The target is a DUF1018 domain-containing protein from Bacteroidales, and the sequence used may represent a single domain. Its binding site is a largely helical surface with an adjoining loop, offering both charged and aromatic side chains to an 84-residue minibinder. Nothing here is measured: the structures are models, and every statement about binding rests on a computed assessment of the interface.

Target sequence: MKQQVTNFGRFYSAFNKLTIHGERDDTRRQFVLQYTGGRTDSLKEITRSEYNALCVGIEALTGSHDELKRRRSIVLKLMQELDVDTTDWAQINDFCRHPRIAGQPFGKLTIDDLMALATKLRSIKRKGWQRKKDEPASATPQQHITYLINLAGNGMKS

Starting binder: MSLEELLDELEKKIEEHGKNMPSSKKVLKKYLKKAKKLKDIKQLKKQHNKIQHYSYSQVPFPSEIVDVFEKIQKEIEKQIKEEQ

The starting design meets the target mainly through helices 3 and 4 and the loop between them. Each candidate is built from the best design so far and compared with it.

## Candidate 1

Y54W, V59I and E70N together are predicted to be neutral. In helix 3, Trp54 keeps the tyrosine's contacts with target His21 but loses a hydrogen bond to the Gly22 backbone. The larger Ile59 in the loop reaches target Thr19 and His65, while Asn70 in helix 4 trades a salt bridge with target Arg97 for a hydrogen bond to Asn93. Gains and losses may cancel, and the starting design is retained.

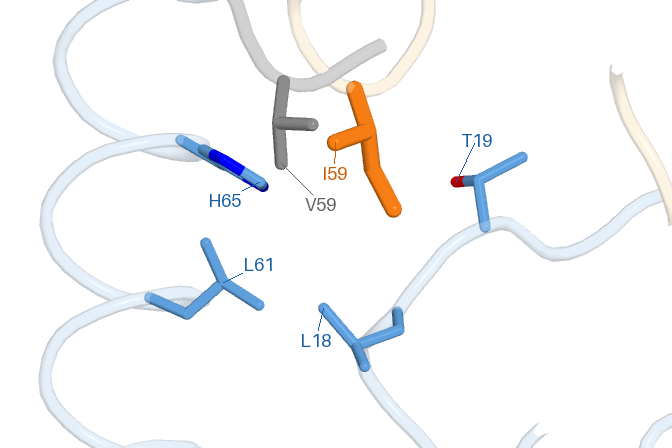
V59I near target Thr19 and His65, with the old side chain in gray, the new one in orange and target residues in blue. Throughout, dashed lines are the polar contacts of just the one model drawn; the description keeps to bonds found in a majority of the models.

## Candidate 2

K26Q with N49Q is predicted to impair binding. Lys26 in helix 2 has no persistent contact, whereas Asn49 in helix 3 rests against target Trp89 and hydrogen-bonds to its backbone. The longer glutamine may fit that spot poorly, but the candidate cannot be placed reliably on the target. Neither change is kept.

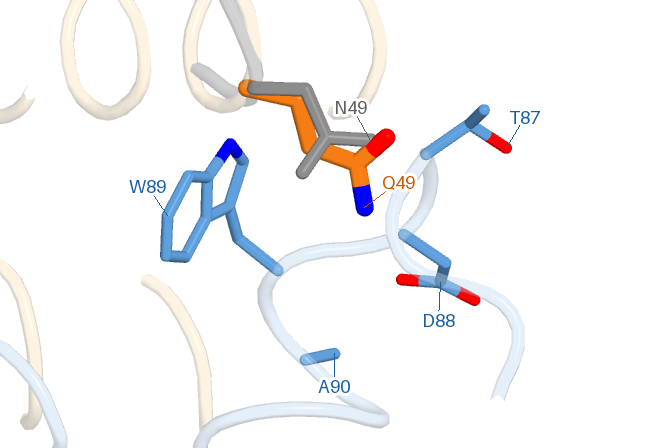
N49Q overlaid on the earlier design's pose, beside target Asp88 and Trp89.

## Candidate 3

N49G alone is disfavored by the calculation. Glycine removes the side chain that meets target Trp89 and makes helix 3 more flexible. The resulting placement is uncertain, but the comparison suggests that Asn49 is useful in this design, and it stays.

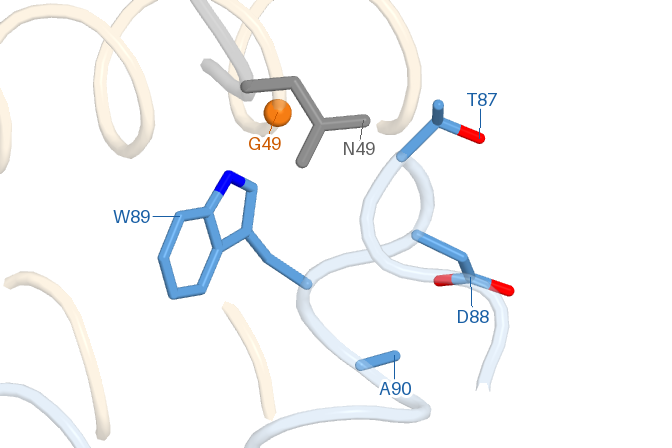
N49G beside target Thr87, Asp88, Trp89 and Ala90.

## Candidate 4

With Q58L, V59P and F61N, the modelled interaction gets weaker. In the original loop, Gln58 grazes target Thr19, Val59 has no lasting partner and Phe61 lies against target His21. Proline restricts the backbone and asparagine removes an aromatic surface, either of which could matter. No dependable model of the complex emerges, and the changes are dropped.

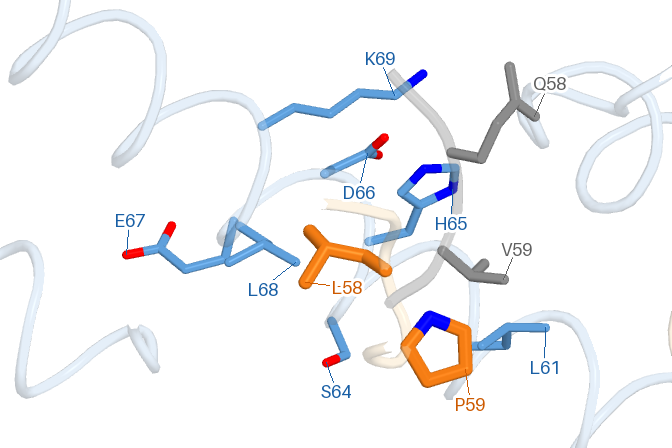
Q58L and V59P overlaid on the earlier design's pose, near target His65, Leu68 and Lys69.

## Candidate 5

P60T, F61V and E70K are predicted to be deleterious as a set. The loop changes replace side chains that touch target Leu68 and His21, and Lys70 puts a positive charge where glutamate paired with target Arg97. Repulsion is plausible, although the binder's position is too uncertain to assign a cause. The starting design remains in place.

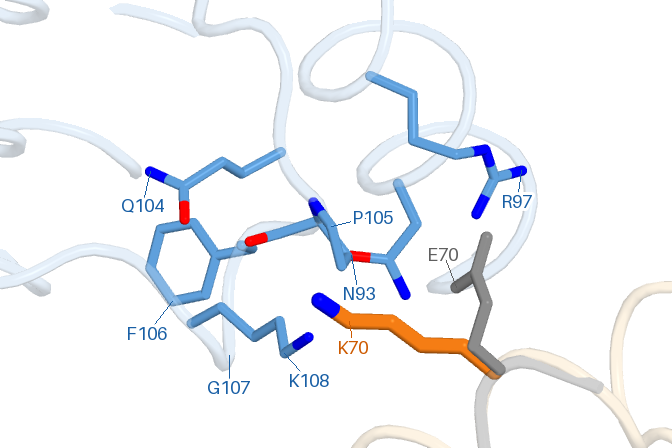
E70K overlaid on the earlier design's pose, near target Asn93, Arg97 and Pro105.

## Candidate 6

The calculation disfavors N49M, V66E and E70W. Methionine cannot make the hydrogen bond from Asn49 to target Trp89. In helix 4, Glu66 brings charge to a nonpolar contact with target Gly107 and Lys108, and bulky Trp70 gives up the pairing with Arg97. These possible costs cannot be separated, and no trustworthy pose is found. The set is discarded.

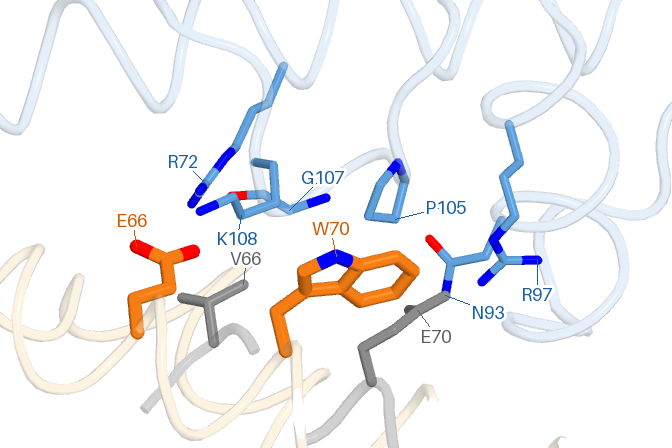
V66E and E70W near target Arg97, Pro105, Gly107 and Lys108.

## Candidate 7

F61V with S63E is predicted to improve binding. At the start of helix 4, Glu63 replaces serine's hydrogen bond to target Lys108 with a salt bridge and side-chain packing. Val61 loses the contact with target His21, and binder His53 and Pro60 disengage from Trp89 and Leu68, while binder Glu70 settles against Asn93. The new charge pair is a likely source of the gain, though it is not tested alone. Both changes are carried forward.

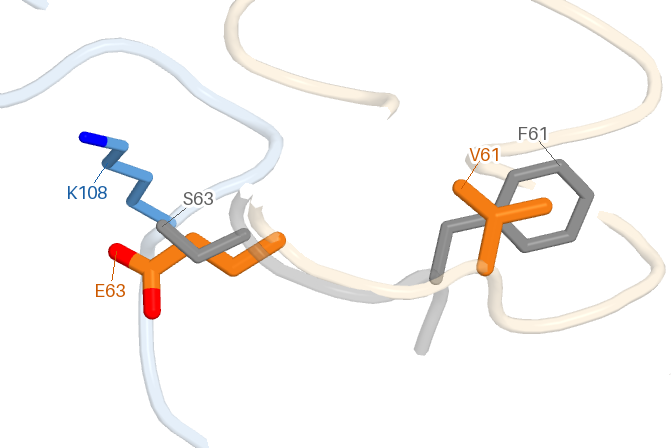
S63E and F61V with target Lys108, the old binder overlaid on the new pose.

## Candidate 8

M21L and K45L make the modelled interaction much weaker. Met21, in a loop, has no stable contact, but Lys45 in helix 3 forms a salt bridge with target Asp88 that leucine cannot replace. Losing that pair is the more obvious explanation, although the complex is not modelled with confidence. Candidate 7 remains the best design so far.

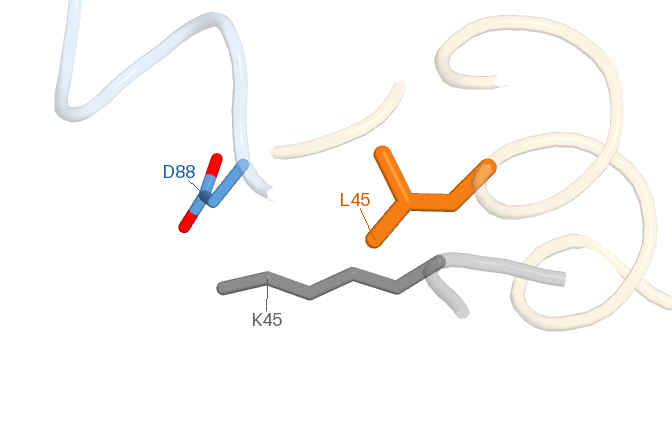
K45L next to target Asp88.

## Candidate 9

N49K with V66Q is predicted to be strongly deleterious. Asn49 now hydrogen-bonds to the backbone of target Thr87 and Trp89, and Val66 sits against target Gly107. Both replacements are longer and may be hard to accommodate so close to the target's main chain, but there is no reliable pose to check this against. Both are rejected.

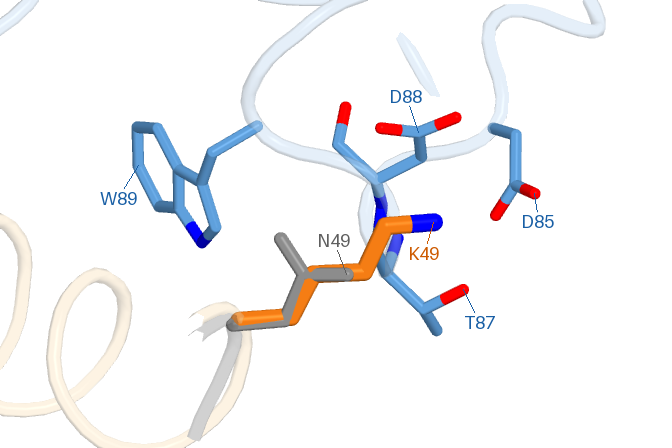
N49K overlaid on the earlier design's pose, near target Thr87, Asp88 and Trp89.

## Candidate 10

N49P, P62R and E70Q are predicted to impair binding severely. Proline at position 49 removes the hydrogen-bonding amide and may distort helix 3. Arg62 replaces a loop proline that only brushes target His21, and Gln70 lacks the charge to pair with target Arg97. The binder's placement is unresolved, and none of the changes is adopted.

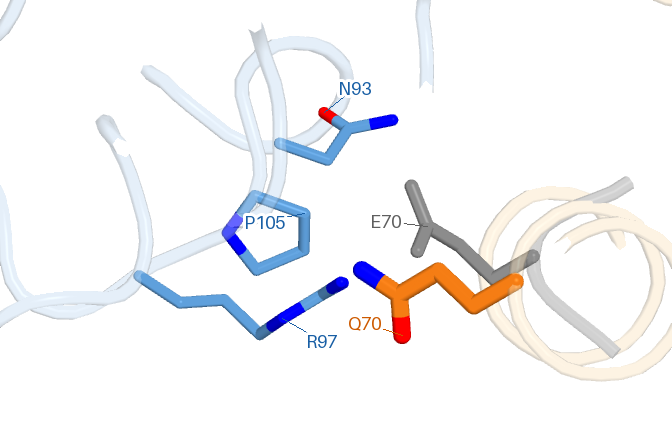
E70Q overlaid on the earlier design's pose, near target Asn93, Arg97 and Pro105.

## Candidate 11

S57T is predicted to be beneficial. At the end of helix 3, serine makes only glancing contact with target Lys69, and threonine also reaches lightly toward Leu76. The added methyl group may fill space beside that leucine, although such faint contacts explain little. Thr57 is carried forward.

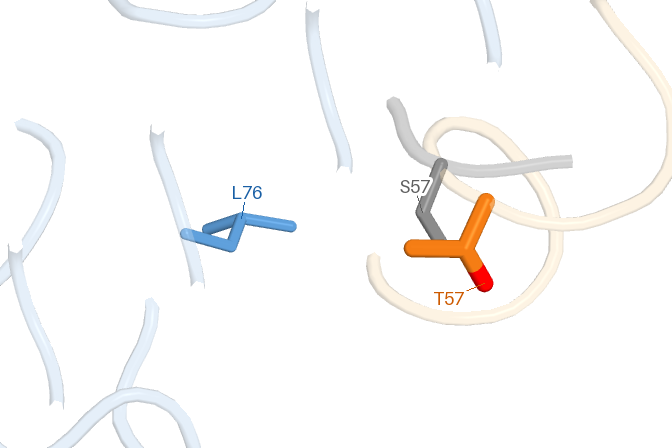
S57T near target Leu76.

## Candidate 12

Binding is predicted to weaken with M21Q, P22Y and Q52I. Positions 21 and 22, at the entrance to helix 2, lose marginal contacts with target Arg24 and Asn16. Ile52 in helix 3 lies against target Trp89 as glutamine did, and binder His53 returns to that ring. Binder Gln73 moves its hydrogen bond from the backbone of target Ala90 to that of Trp89. These small shifts do not clearly explain the decline, and candidate 11 is retained.

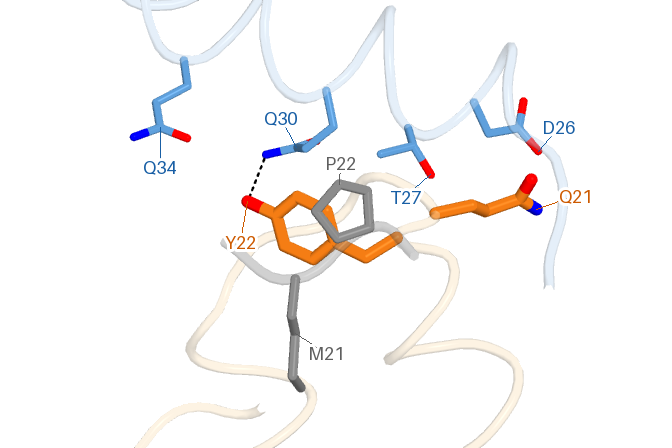
P22Y and M21Q near target Asp26, Thr27 and Gln30, the old binder overlaid on the new pose.

## Candidate 13

P22S, D67S and K74E are strongly disfavored by the calculation. In helix 4, Glu74 turns a like-charge approach to target Arg97 into a salt bridge, but Ser67 reduces a salt bridge with target Lys108 to a hydrogen bond. Ser22 has no steady partner, and binder Gln73 loses its hydrogen bond to target Ala90. An attractive new charge pair thus does not guarantee a better prediction, and the set is dropped.

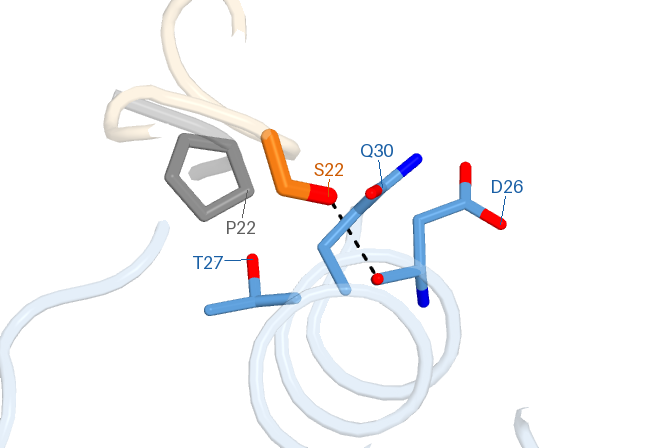
P22S near target Asp26, Thr27 and Gln30, the old binder overlaid on the new pose.

## Candidate 14

With Y56M and P60L, the modelled interaction gets stronger. Met56 in helix 3 preserves tyrosine's packing against target Trp89, Phe106 and Gly107, along with the backbone hydrogen bond to Arg72. In the loop, Leu60 extends proline's contact with target His65 to Leu68 and Lys69. Binder Asn49 and His53 also gain contacts with Asp88 and Trp89, respectively. Broader packing probably accounts for the gain, and both changes are kept.

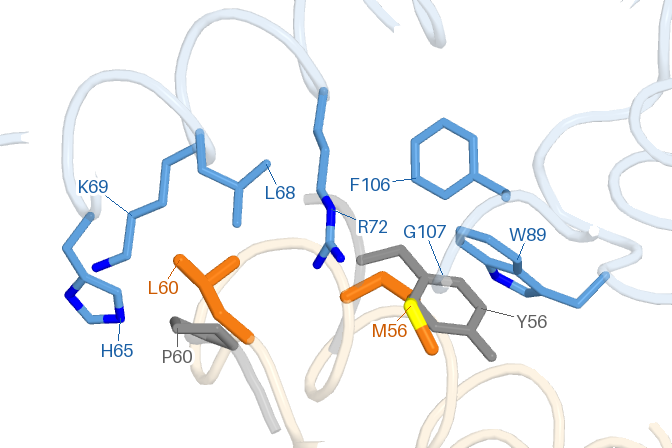
Y56M and P60L among target His65, Leu68, Lys69, Trp89 and Phe106, the old binder overlaid on the new pose.

## Candidate 15

Q73V is predicted to impair binding. In helix 4, valine touches target Trp89 and Ala90 but cannot make glutamine's hydrogen bond to the Ala90 backbone, and binder Met56 loses contact with target Gly107. The longer, polar side chain appears to suit this spot better, so Gln73 stays.

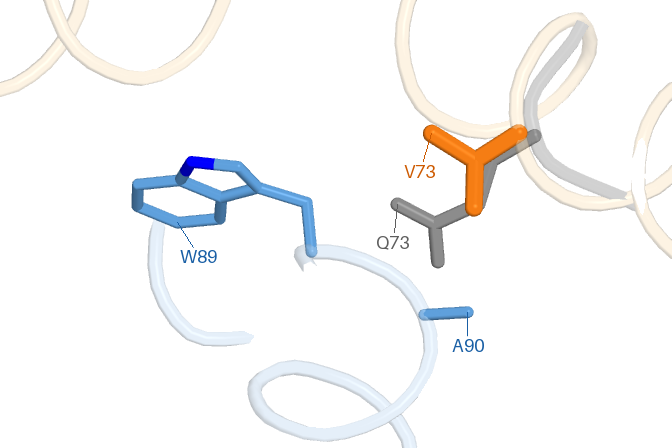
Q73V beside target Trp89 and Ala90, the old binder overlaid on the new pose.

## Candidate 16

N49G, M56Y and Q58N together are favored by the calculation. The binder shifts on the target, and Gly49 hydrogen-bonds through its backbone to target Trp89. The restored Tyr56 keeps methionine's contacts and adds packing against target Arg72, while Asn58 preserves a backbone hydrogen bond to Lys69. Binder Lys50 reaches target Thr87, and His53 engages Leu76 and Thr86, although Leu60 loses its contacts.

Glycine may let helix 3 sit closer to the target's loop. Because N49G alone was disfavored in candidate 3, any benefit would depend on the surrounding sequence and pose. All three changes are kept.

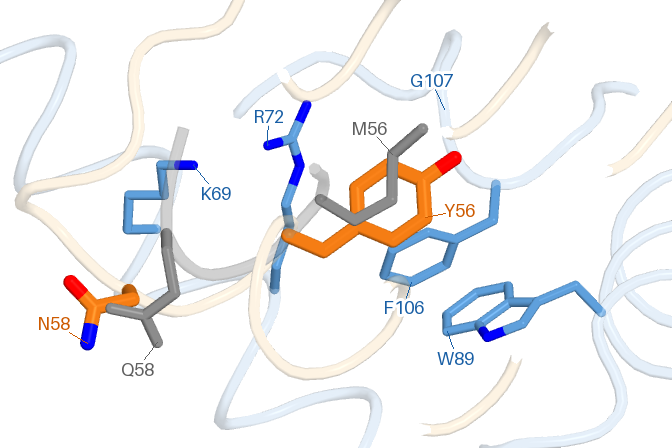
M56Y and Q58N near target Lys69, Arg72, Trp89, Phe106 and Gly107.

## What the predictions favor

Candidate 16 is the best design overall, with a confidently modelled interface and much stronger predicted binding than the start. It carries N49G, S57T, Q58N, P60L, F61V and S63E.

Final binder: MSLEELLDELEKKIEEHGKNMPSSKKVLKKYLKKAKKLKDIKQLKKQHGKIQHYSYTNVLVPEEIVDVFEKIQKEIEKQIKEEQ

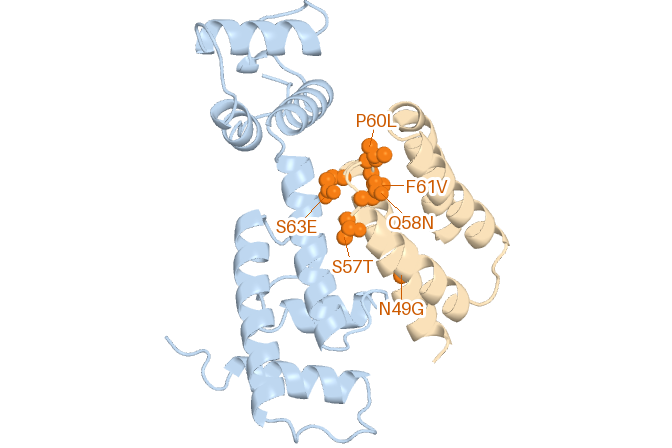
The whole final complex, with the target in pale blue, the binder in pale orange and side chains that differ from the start as orange spheres.

The predictions favor a binder that surrounds target Trp89, here with Gln52, His53, Tyr56 and Gln73. Position 56 suits a large hydrophobic side chain, tyrosine or methionine, that also reaches target Phe106 and Gly107. Threonine is preferred to serine at position 57, where it ends up against target Arg72 and Ser73. The following loop contributes largely through backbone hydrogen bonds to target His65 and Lys69.

Complementary charges flank this core. Binder Lys45 pairs with target Asp88, and Glu63 pairs with Lys69 and Arg72 in the final pose, having first met Lys108. Position 49 appears to suit asparagine or, in the shifted pose, glycine.

The calculations argue against valine at position 73. They also disfavor every candidate with a long side chain or proline at 49, a long polar residue at 66, or a lost charge at 45 or 67, although those changes were only tested alongside others.